The target is the cyanobacterial phosphoribosylformylglycinamidine synthase subunit PurS.

Target sequence: MSQKFNSRVYVTLRPSVLDTAGTAVESGLHQLGYQGVENVRIGKYIELSITAANKEEADQQLHAMCDQLLANPVIENYCFELIPVEE

Starting antibody Fv, with heavy and light chains each numbered sequentially: VH: QVQLVQSGAEVKKPGASVKVSCKASGYTSKKSLISWVRQAPGQGIEWMGWIDTDGTIANYAQKVQGRVTMTTDRSTSTAYMDLRSLRSDDTAVYYCARDEPDKSSSSSSRTGMGVWGQGTTVTVSS VL: DVVMTQSPLSLPVTLGQPASISCRSSQSLVDFFGNIMLNWFQQRPGQSPRRLIYKASNRSSGVPDRFSGSGSGTDFTLKISRVEAEDVGFYYCMQEMYEPLTFGGGTKVEIK

Computed backbone of the complex, before any changes:
Amino acid sequence: MSQKFNSRVYVTLRPSVLDTAGTAVESGLHQLGYQGVENVRIGKYIELSITAANKEEADQQLHAMCDQLLANPVIENYCFELIPVEE
Amino acid sequence: QVQLVQSGAEVKKPGASVKVSCKASGYTSKKSLISWVRQAPGQGIEWMGWIDTDGTIANYAQKVQGRVTMTTDRSTSTAYMDLRSLRSDDTAVYYCARDEPDKSSSSSSRTGMGVWGQGTTVTVSS
Amino acid sequence: DVVMTQSPLSLPVTLGQPASISCRSSQSLVDFFGNIMLNWFQQRPGQSPRRLIYKASNRSSGVPDRFSGSGSGTDFTLKISRVEAEDVGFYYCMQEMYEPLTFGGGTKVEIK
Repeated sequence: MSQKFNSRVYVTLRPSVLDTAGTAVESGLHQLGYQGVENVRIGKYIELSITAANKEEADQQLHAMCDQLLANPVIENYCFELIPVEE
Repeated sequence: QVQLVQSGAEVKKPGASVKVSCKASGYTSKKSLISWVRQAPGQGIEWMGWIDTDGTIANYAQKVQGRVTMTTDRSTSTAYMDLRSLRSDDTAVYYCARDEPDKSSSSSSRTGMGVWGQGTTVTVSS
Repeated sequence: DVVMTQSPLSLPVTLGQPASISCRSSQSLVDFFGNIMLNWFQQRPGQSPRRLIYKASNRSSGVPDRFSGSGSGTDFTLKISRVEAEDVGFYYCMQEMYEPLTFGGGTKVEIK
């Protein structure tokens, strides 16, 4: 018996990695008058659905997808949520 | 499990260059960051920079910027650190170190310098 | 650059007794998700460094449970519950929150 899961995937640059997009956004916010903003970081938010036998298998599949495609395993960290879909 | 095996000791004169190799052996095809650090005799540890295993992204510490180039050879799973215009204060043991993943239920992050090479002594003397 | 300050610089210990090493950072090492980007390394005489602790409190694989790490923000501690002869050497903290990565100056542990 298989089950459908909705997932939210959050991908962020590793803290010590320079985020040039974040730096550019921070500069723009300062020019707009938001001088108290610091440490702006830009990440990815990905929504998807998967079908798996159980939550453990879905978790393993999400890890594999993040490692192979959804995240850059060298410079990015990820976390995700798995929510069973009621049918 | 990854082991990092570095090239042998080098003796150089001031003004020369040195290229240290760091070969990954054992099981893995996974991409990672390779950091390079050095330790002068009787001193602490200084970070020199890092490069990814594909050789597409590298970043160098400001202190060695302009004198160092880090490269990789994917076919041999080897990273290289080339330090030019050597000075006597470049005498040190040079190490490579590889990041490791920290995976848990529903997350993964990278943790630095989990696996180290054995070190390469570089001596710069006239 | 983040300055990492270790104390003591030299730590003579008695076998079987506890030991404690302090590390302080000039900036917070806590990331947006609450991860603490502080690692501890051991360097035995004549050997390469070995990571003992990552994320302030997690033991790396193969590290004996007599080693433990604690702390958050800017103040961190490495503890050895019962010192053994093989624990002689230098210990370094390192931060990986900010580039460049920076190490503490080291603490020499020796048997008195």

All structures and outcomes here are computational predictions, and none has been tested by experiment.

The first variant, heavy S108Q with light E96D, is expected to hurt. Glutamine keeps the backbone hydrogen bond and packing that heavy S108 has with target Y78, and heavy K103 gains packing on target H63. However, light E96 forms a salt bridge with target R14, whereas aspartate, one carbon shorter, only grazes it. The lost bridge is a plausible cause, though the two mutations are not separated. The starting sequence remains the working design.

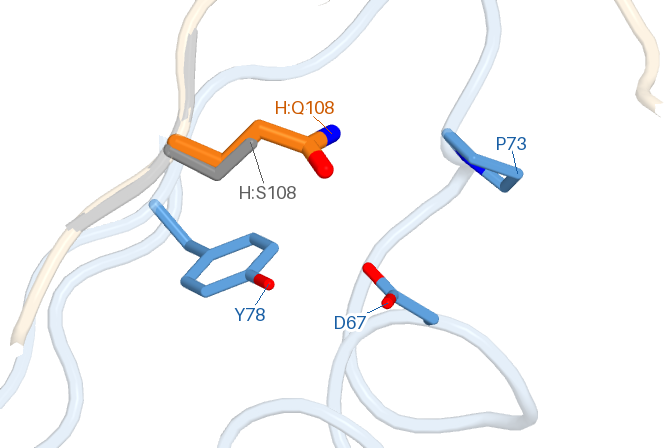
Heavy S108Q near target D67, P73 and Y78, with the old side chain gray, the new one orange and target residues blue. Here and below, any dashes link polar atoms that lie close in one sampled model; a bond that most other predictions lack is treated as absent in the text.

With heavy S106V and light D31S, the modelled interaction stays about the same. Valine packs on target F80 as serine does and preserves the hydrogen bond between their backbones. The light mutation gives up most of the contact with target P15, while heavy K103 picks up a hydrogen bond to target Y78. These changes may be minor or may cancel, and neither mutation is kept.

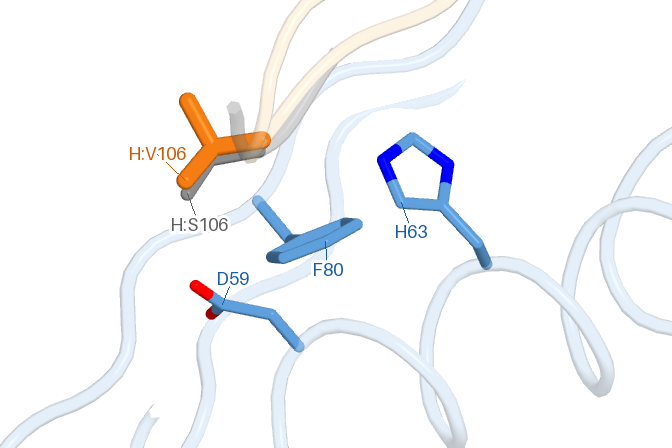
Heavy S106V with target D59, H63 and F80.

Heavy D99Y is predicted to be very harmful. The original aspartate, in CDR-H3, forms a salt bridge with target R14. Tyrosine removes the charge and adds a bulky ring, and the antibody can no longer be placed reliably on the target. This suggests that R14 needs a compact acidic partner here, so the aspartate stays.

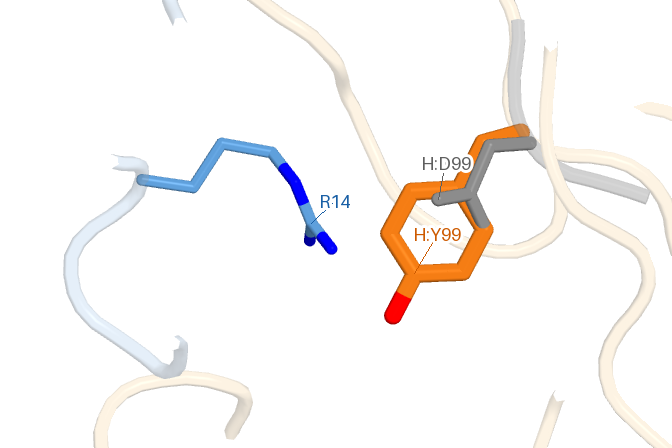
Heavy D99Y beside target R14.

For heavy S108K/G112N, the predicted effect is strongly negative. In the working design, heavy S108 lies against target Y78 and heavy G112 just brushes target R14. The variant has no dependable binding geometry, so its contacts cannot tell us which mutation is responsible. Both are discarded.

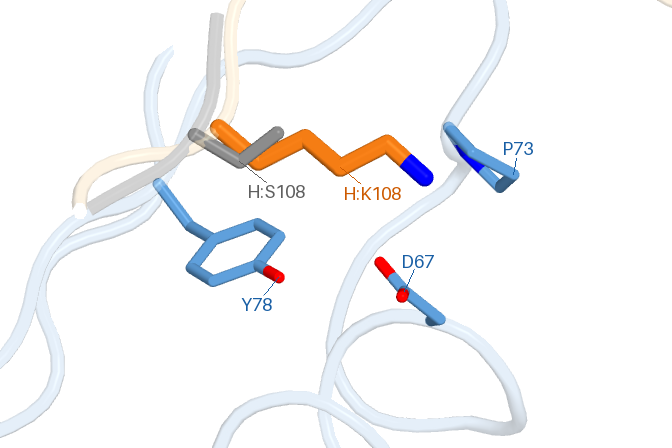
Heavy S108K near target D67, P73 and Y78.

Heavy S32Y/S109D makes the modelled interaction weaker and is set aside. Position 32, in CDR-H1, has only a glancing contact with target V74 despite its new ring, and position 109 packs on target N77 both before and after. These contacts do not explain the decline.

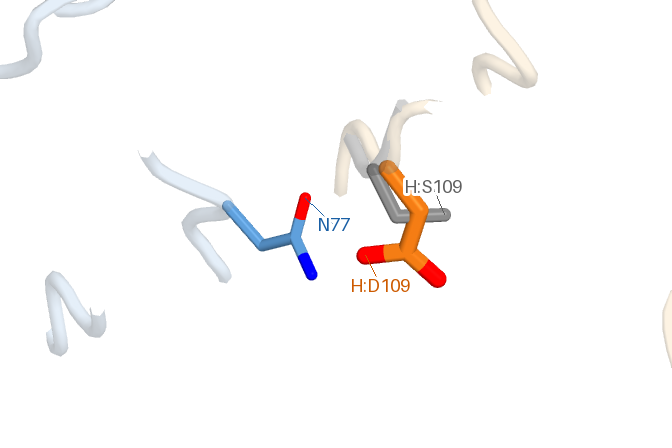
Heavy S109D against target N77.

Heavy S105N/S109G is computed to be highly unfavorable. The original S105 sits at the fringe of target D59 and H63, while S109 rests on target N77. With both replaced, no convincing arrangement of the complex emerges. Glycine removes a side chain and may loosen the loop, but the asparagine could also be at fault. The working design keeps both serines.

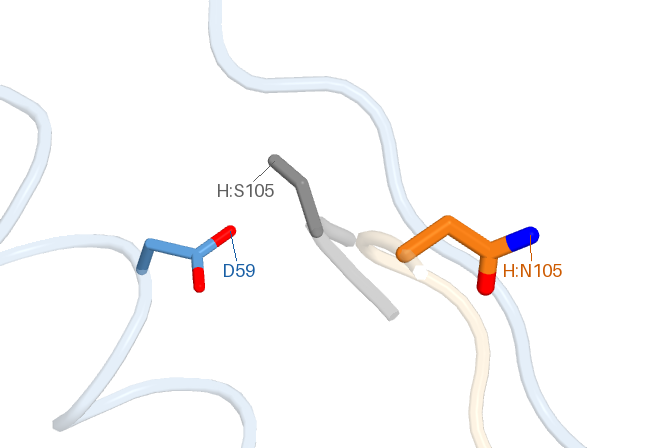
Heavy S105N near target D59.

On its own, heavy S109H is predicted to be harmless, with no real gain. Histidine packs on target N77 just as serine does. There is evidently room for a ring here, but the extra bulk finds no new partner, and the mutation is not adopted.

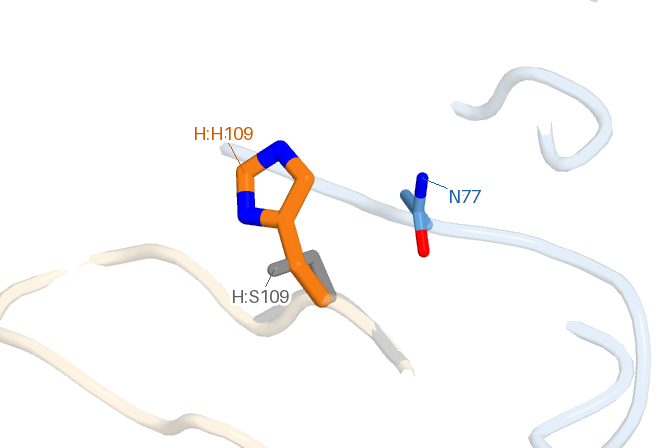
Heavy S109H against target N77.

Heavy I57F/K103R is expected to help. In CDR-H2, isoleucine scarcely reaches target I75, whereas phenylalanine packs on both V17 and I75, a natural match of a ring to hydrophobic side chains. In CDR-H3, arginine keeps lysine's salt bridge to target D67 and adds packing on target H63, which suits its broad, flat charged end. Heavy L33 also gains contact with target I75, and heavy W50 with target S16. Either mutation or both could account for the gain, and the pair enters the working design.

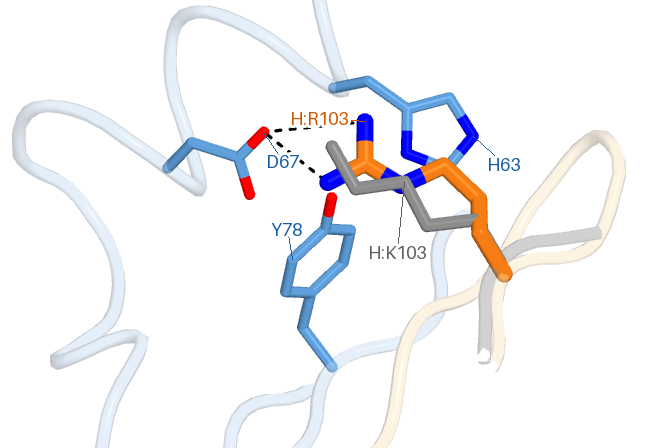
Heavy K103R with target H63, D67 and Y78.

With heavy R110K added, the modelled interaction gets stronger. Like arginine, lysine packs on target R14 and uses its backbone to hydrogen bond with target N77. It trades a hydrogen bond to the backbone of target P73 for one to the backbone of target E76, and now packs on P73 and V74. Heavy K31 also settles against target P73. The charge is unchanged, so the slimmer side chain probably fits this loop better. Lysine is carried forward.

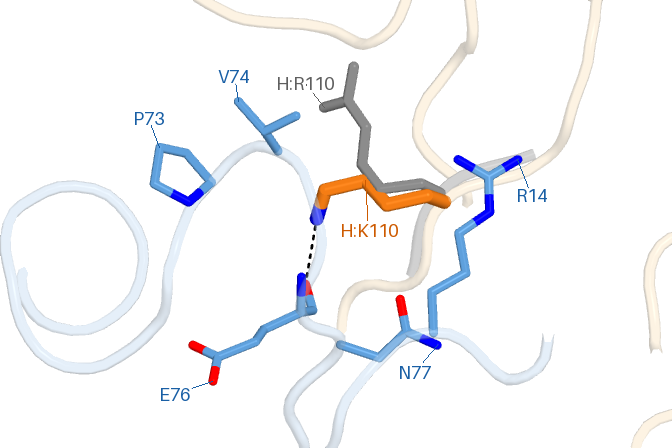
Heavy R110K among target R14, P73, V74, E76 and N77.

Combining heavy S108D with light E96Q is expected to hurt severely. Aspartate retains the contacts with target Y78 but puts a negative charge near target D67. Glutamine, close to glutamate in size but neutral, loses the salt bridge to target R14 and a backbone hydrogen bond to target S16. Heavy R103 loses a hydrogen bond to target H63, although heavy L33 gains packing on target R14. Repulsion and the missing bridge are both likely costs, and their shares are unknown. Neither mutation is retained.

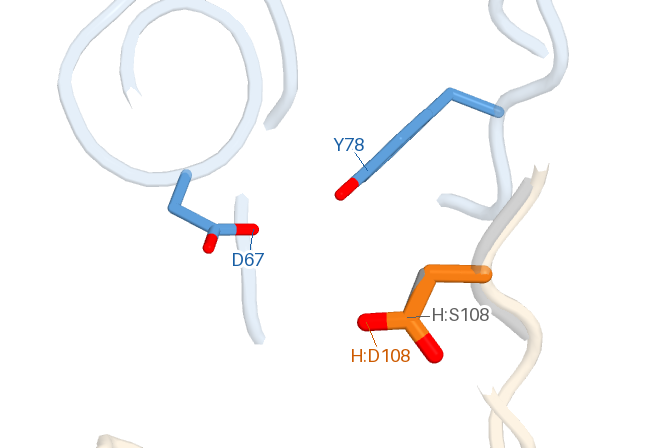
Heavy S108D with target D67 and Y78.

Heavy S108K alone has a large negative predicted effect and is rejected. Where serine pairs with the backbone of target Y78, lysine leaves the complex without a reliable placement. A positive charge near target D67 might look attractive, but length may matter more: every larger residue tried here has appeared in a weaker variant. Crowding is only a tentative reading, since glutamine and aspartate kept the Y78 contacts and came with other mutations.

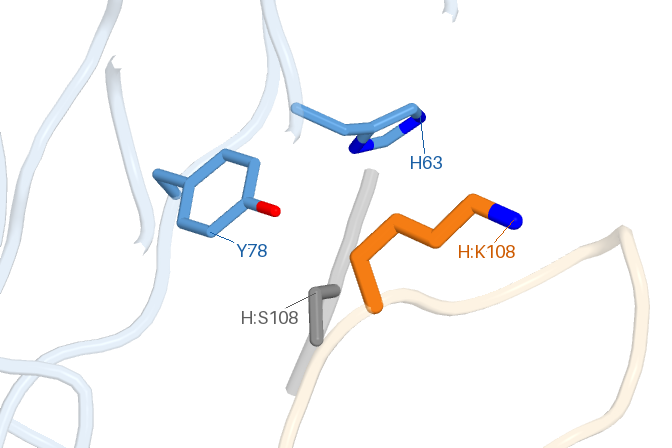
Heavy S108K near target H63 and Y78.

Heavy S105R is computed to be roughly neutral. In the working design, S105 now hydrogen bonds to target H63 through its backbone, and arginine does the same. Its long side chain forms no salt bridge with nearby target D59, which may be why it adds nothing. Serine stays.

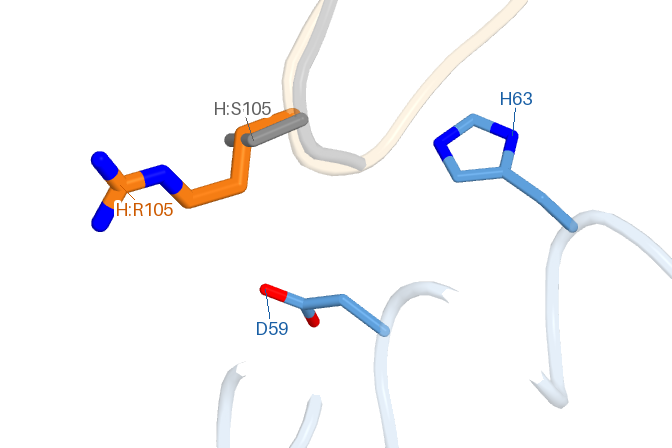
Heavy S105R with target D59 and H63.

Heavy F57G/S108K is predicted to be very harmful. Glycine removes the ring that covers target V17 and I75, lysine again replaces the serine beside target Y78, and the position of the antibody becomes uncertain. Since S108K causes this by itself, the variant says little about the worth of F57. The working design is unchanged.

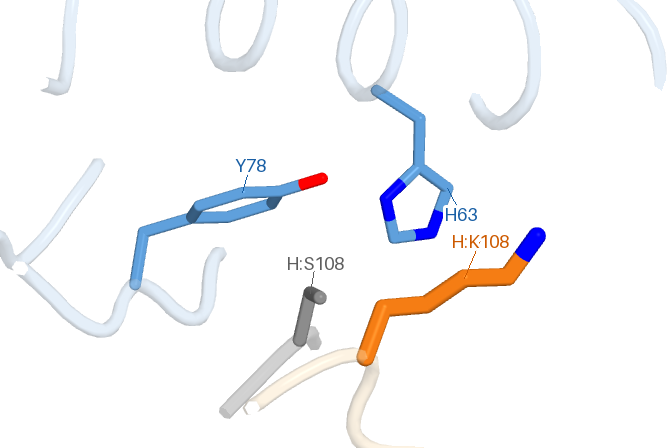
The heavy S108K mutation beside target H63 and Y78.

For heavy S104T/K110H, the predicted effect is positive. Threonine keeps serine's backbone hydrogen bond to target H63. Histidine preserves the packing on target R14 and V74 and the hydrogen bonds to target E76 and N77. It stops packing on target P73 but adds hydrogen bonds to the backbones of P73 and V74. A compact, mostly uncharged ring may suit a site lined with backbone groups and flanked by positive R14. The new contacts point to histidine, but threonine's contribution is not isolated, and both join the working design.

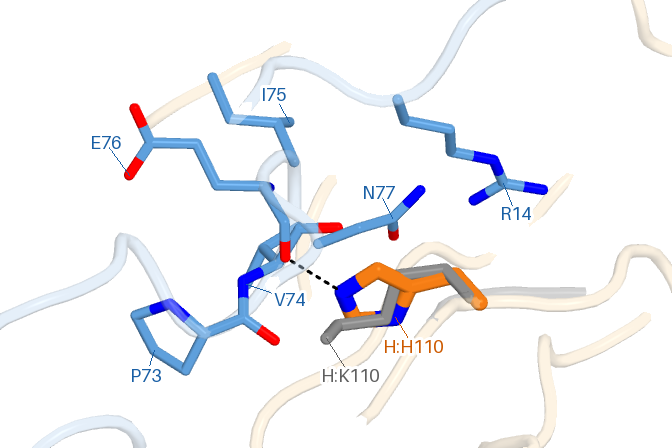
Heavy K110H among target R14, P73, V74, I75, E76 and N77.

Heavy D102E/S106A is computed to be unfavorable. Neither acid at position 102 makes lasting contact with the target, and alanine keeps serine's packing and backbone pairing with target F80. Nothing in these contacts accounts for the loss, and both mutations are dropped.

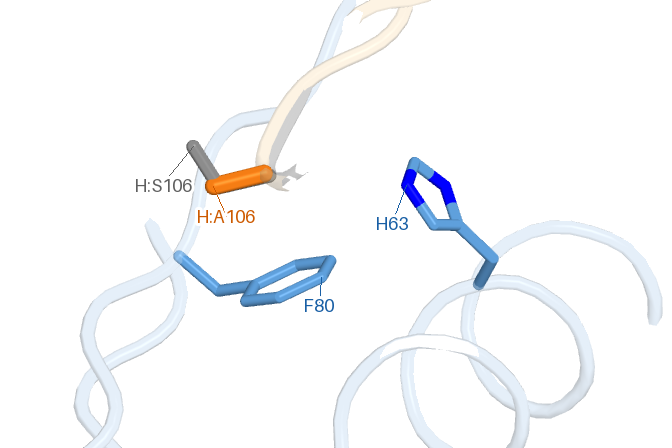
Heavy S106A with target H63 and F80.

The best design overall carries heavy I57F/K103R/S104T/R110H and an unchanged light chain. Its interface is modelled with confidence, and its predicted interaction is much stronger than that of the starting antibody.

Final sequence: VH: QVQLVQSGAEVKKPGASVKVSCKASGYTSKKSLISWVRQAPGQGIEWMGWIDTDGTFANYAQKVQGRVTMTTDRSTSTAYMDLRSLRSDDTAVYYCARDEPDRTSSSSSHTGMGVWGQGTTVTVSS VL: DVVMTQSPLSLPVTLGQPASISCRSSQSLVDFFGNIMLNWFQQRPGQSPRRLIYKASNRSSGVPDRFSGSGSGTDFTLKISRVEAEDVGFYYCMQEMYEPLTFGGGTKVEIK

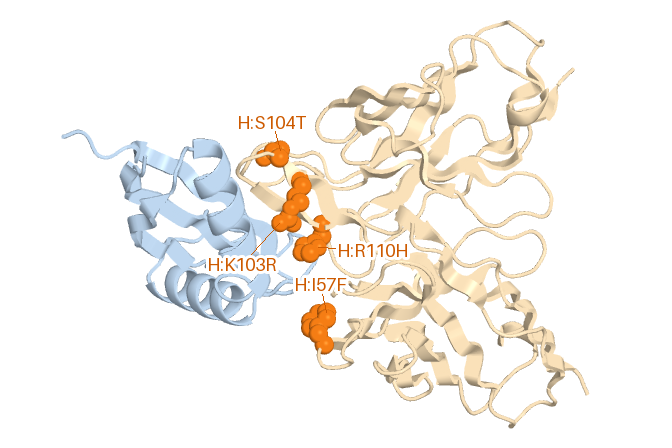
The whole final complex, with the target pale blue, the antibody pale orange and side chains that differ from the start as orange spheres.

The predictions favor a binder that meets target R14 with acidic side chains: aspartate at heavy 99 and glutamate at light 96. The evidence is most direct for heavy D99. Shortening or neutralizing light E96 breaks its bridge, though both changes came alongside another mutation.

They also favor a CDR-H3 that runs along the target strand from N77 to F80, pairing backbone to backbone through heavy 106 and 108. Serine is the preferred residue at heavy 108, where lysine should be avoided and an acid risks repelling target D67. Heavy 105 and 109 accept arginine and histidine, respectively, without predicted benefit, but not every substitution around them is tolerated.

At heavy 110, the preference is for a hydrogen-bonding side chain slimmer or shorter than arginine that reaches the target backbone from P73 to E76. Lysine does so, as does histidine, tested together with heavy T104. Arginine at heavy 103, facing target D67 and H63, and an aromatic ring at heavy 57, covering target V17 and I75, are favored as a pair. Around these positions, the best model keeps heavy K31, L33 and D52 against target V74, heavy W50 against target R14, S16 and V17, and light D31, F33, M37 and M97 around target T12 and P15.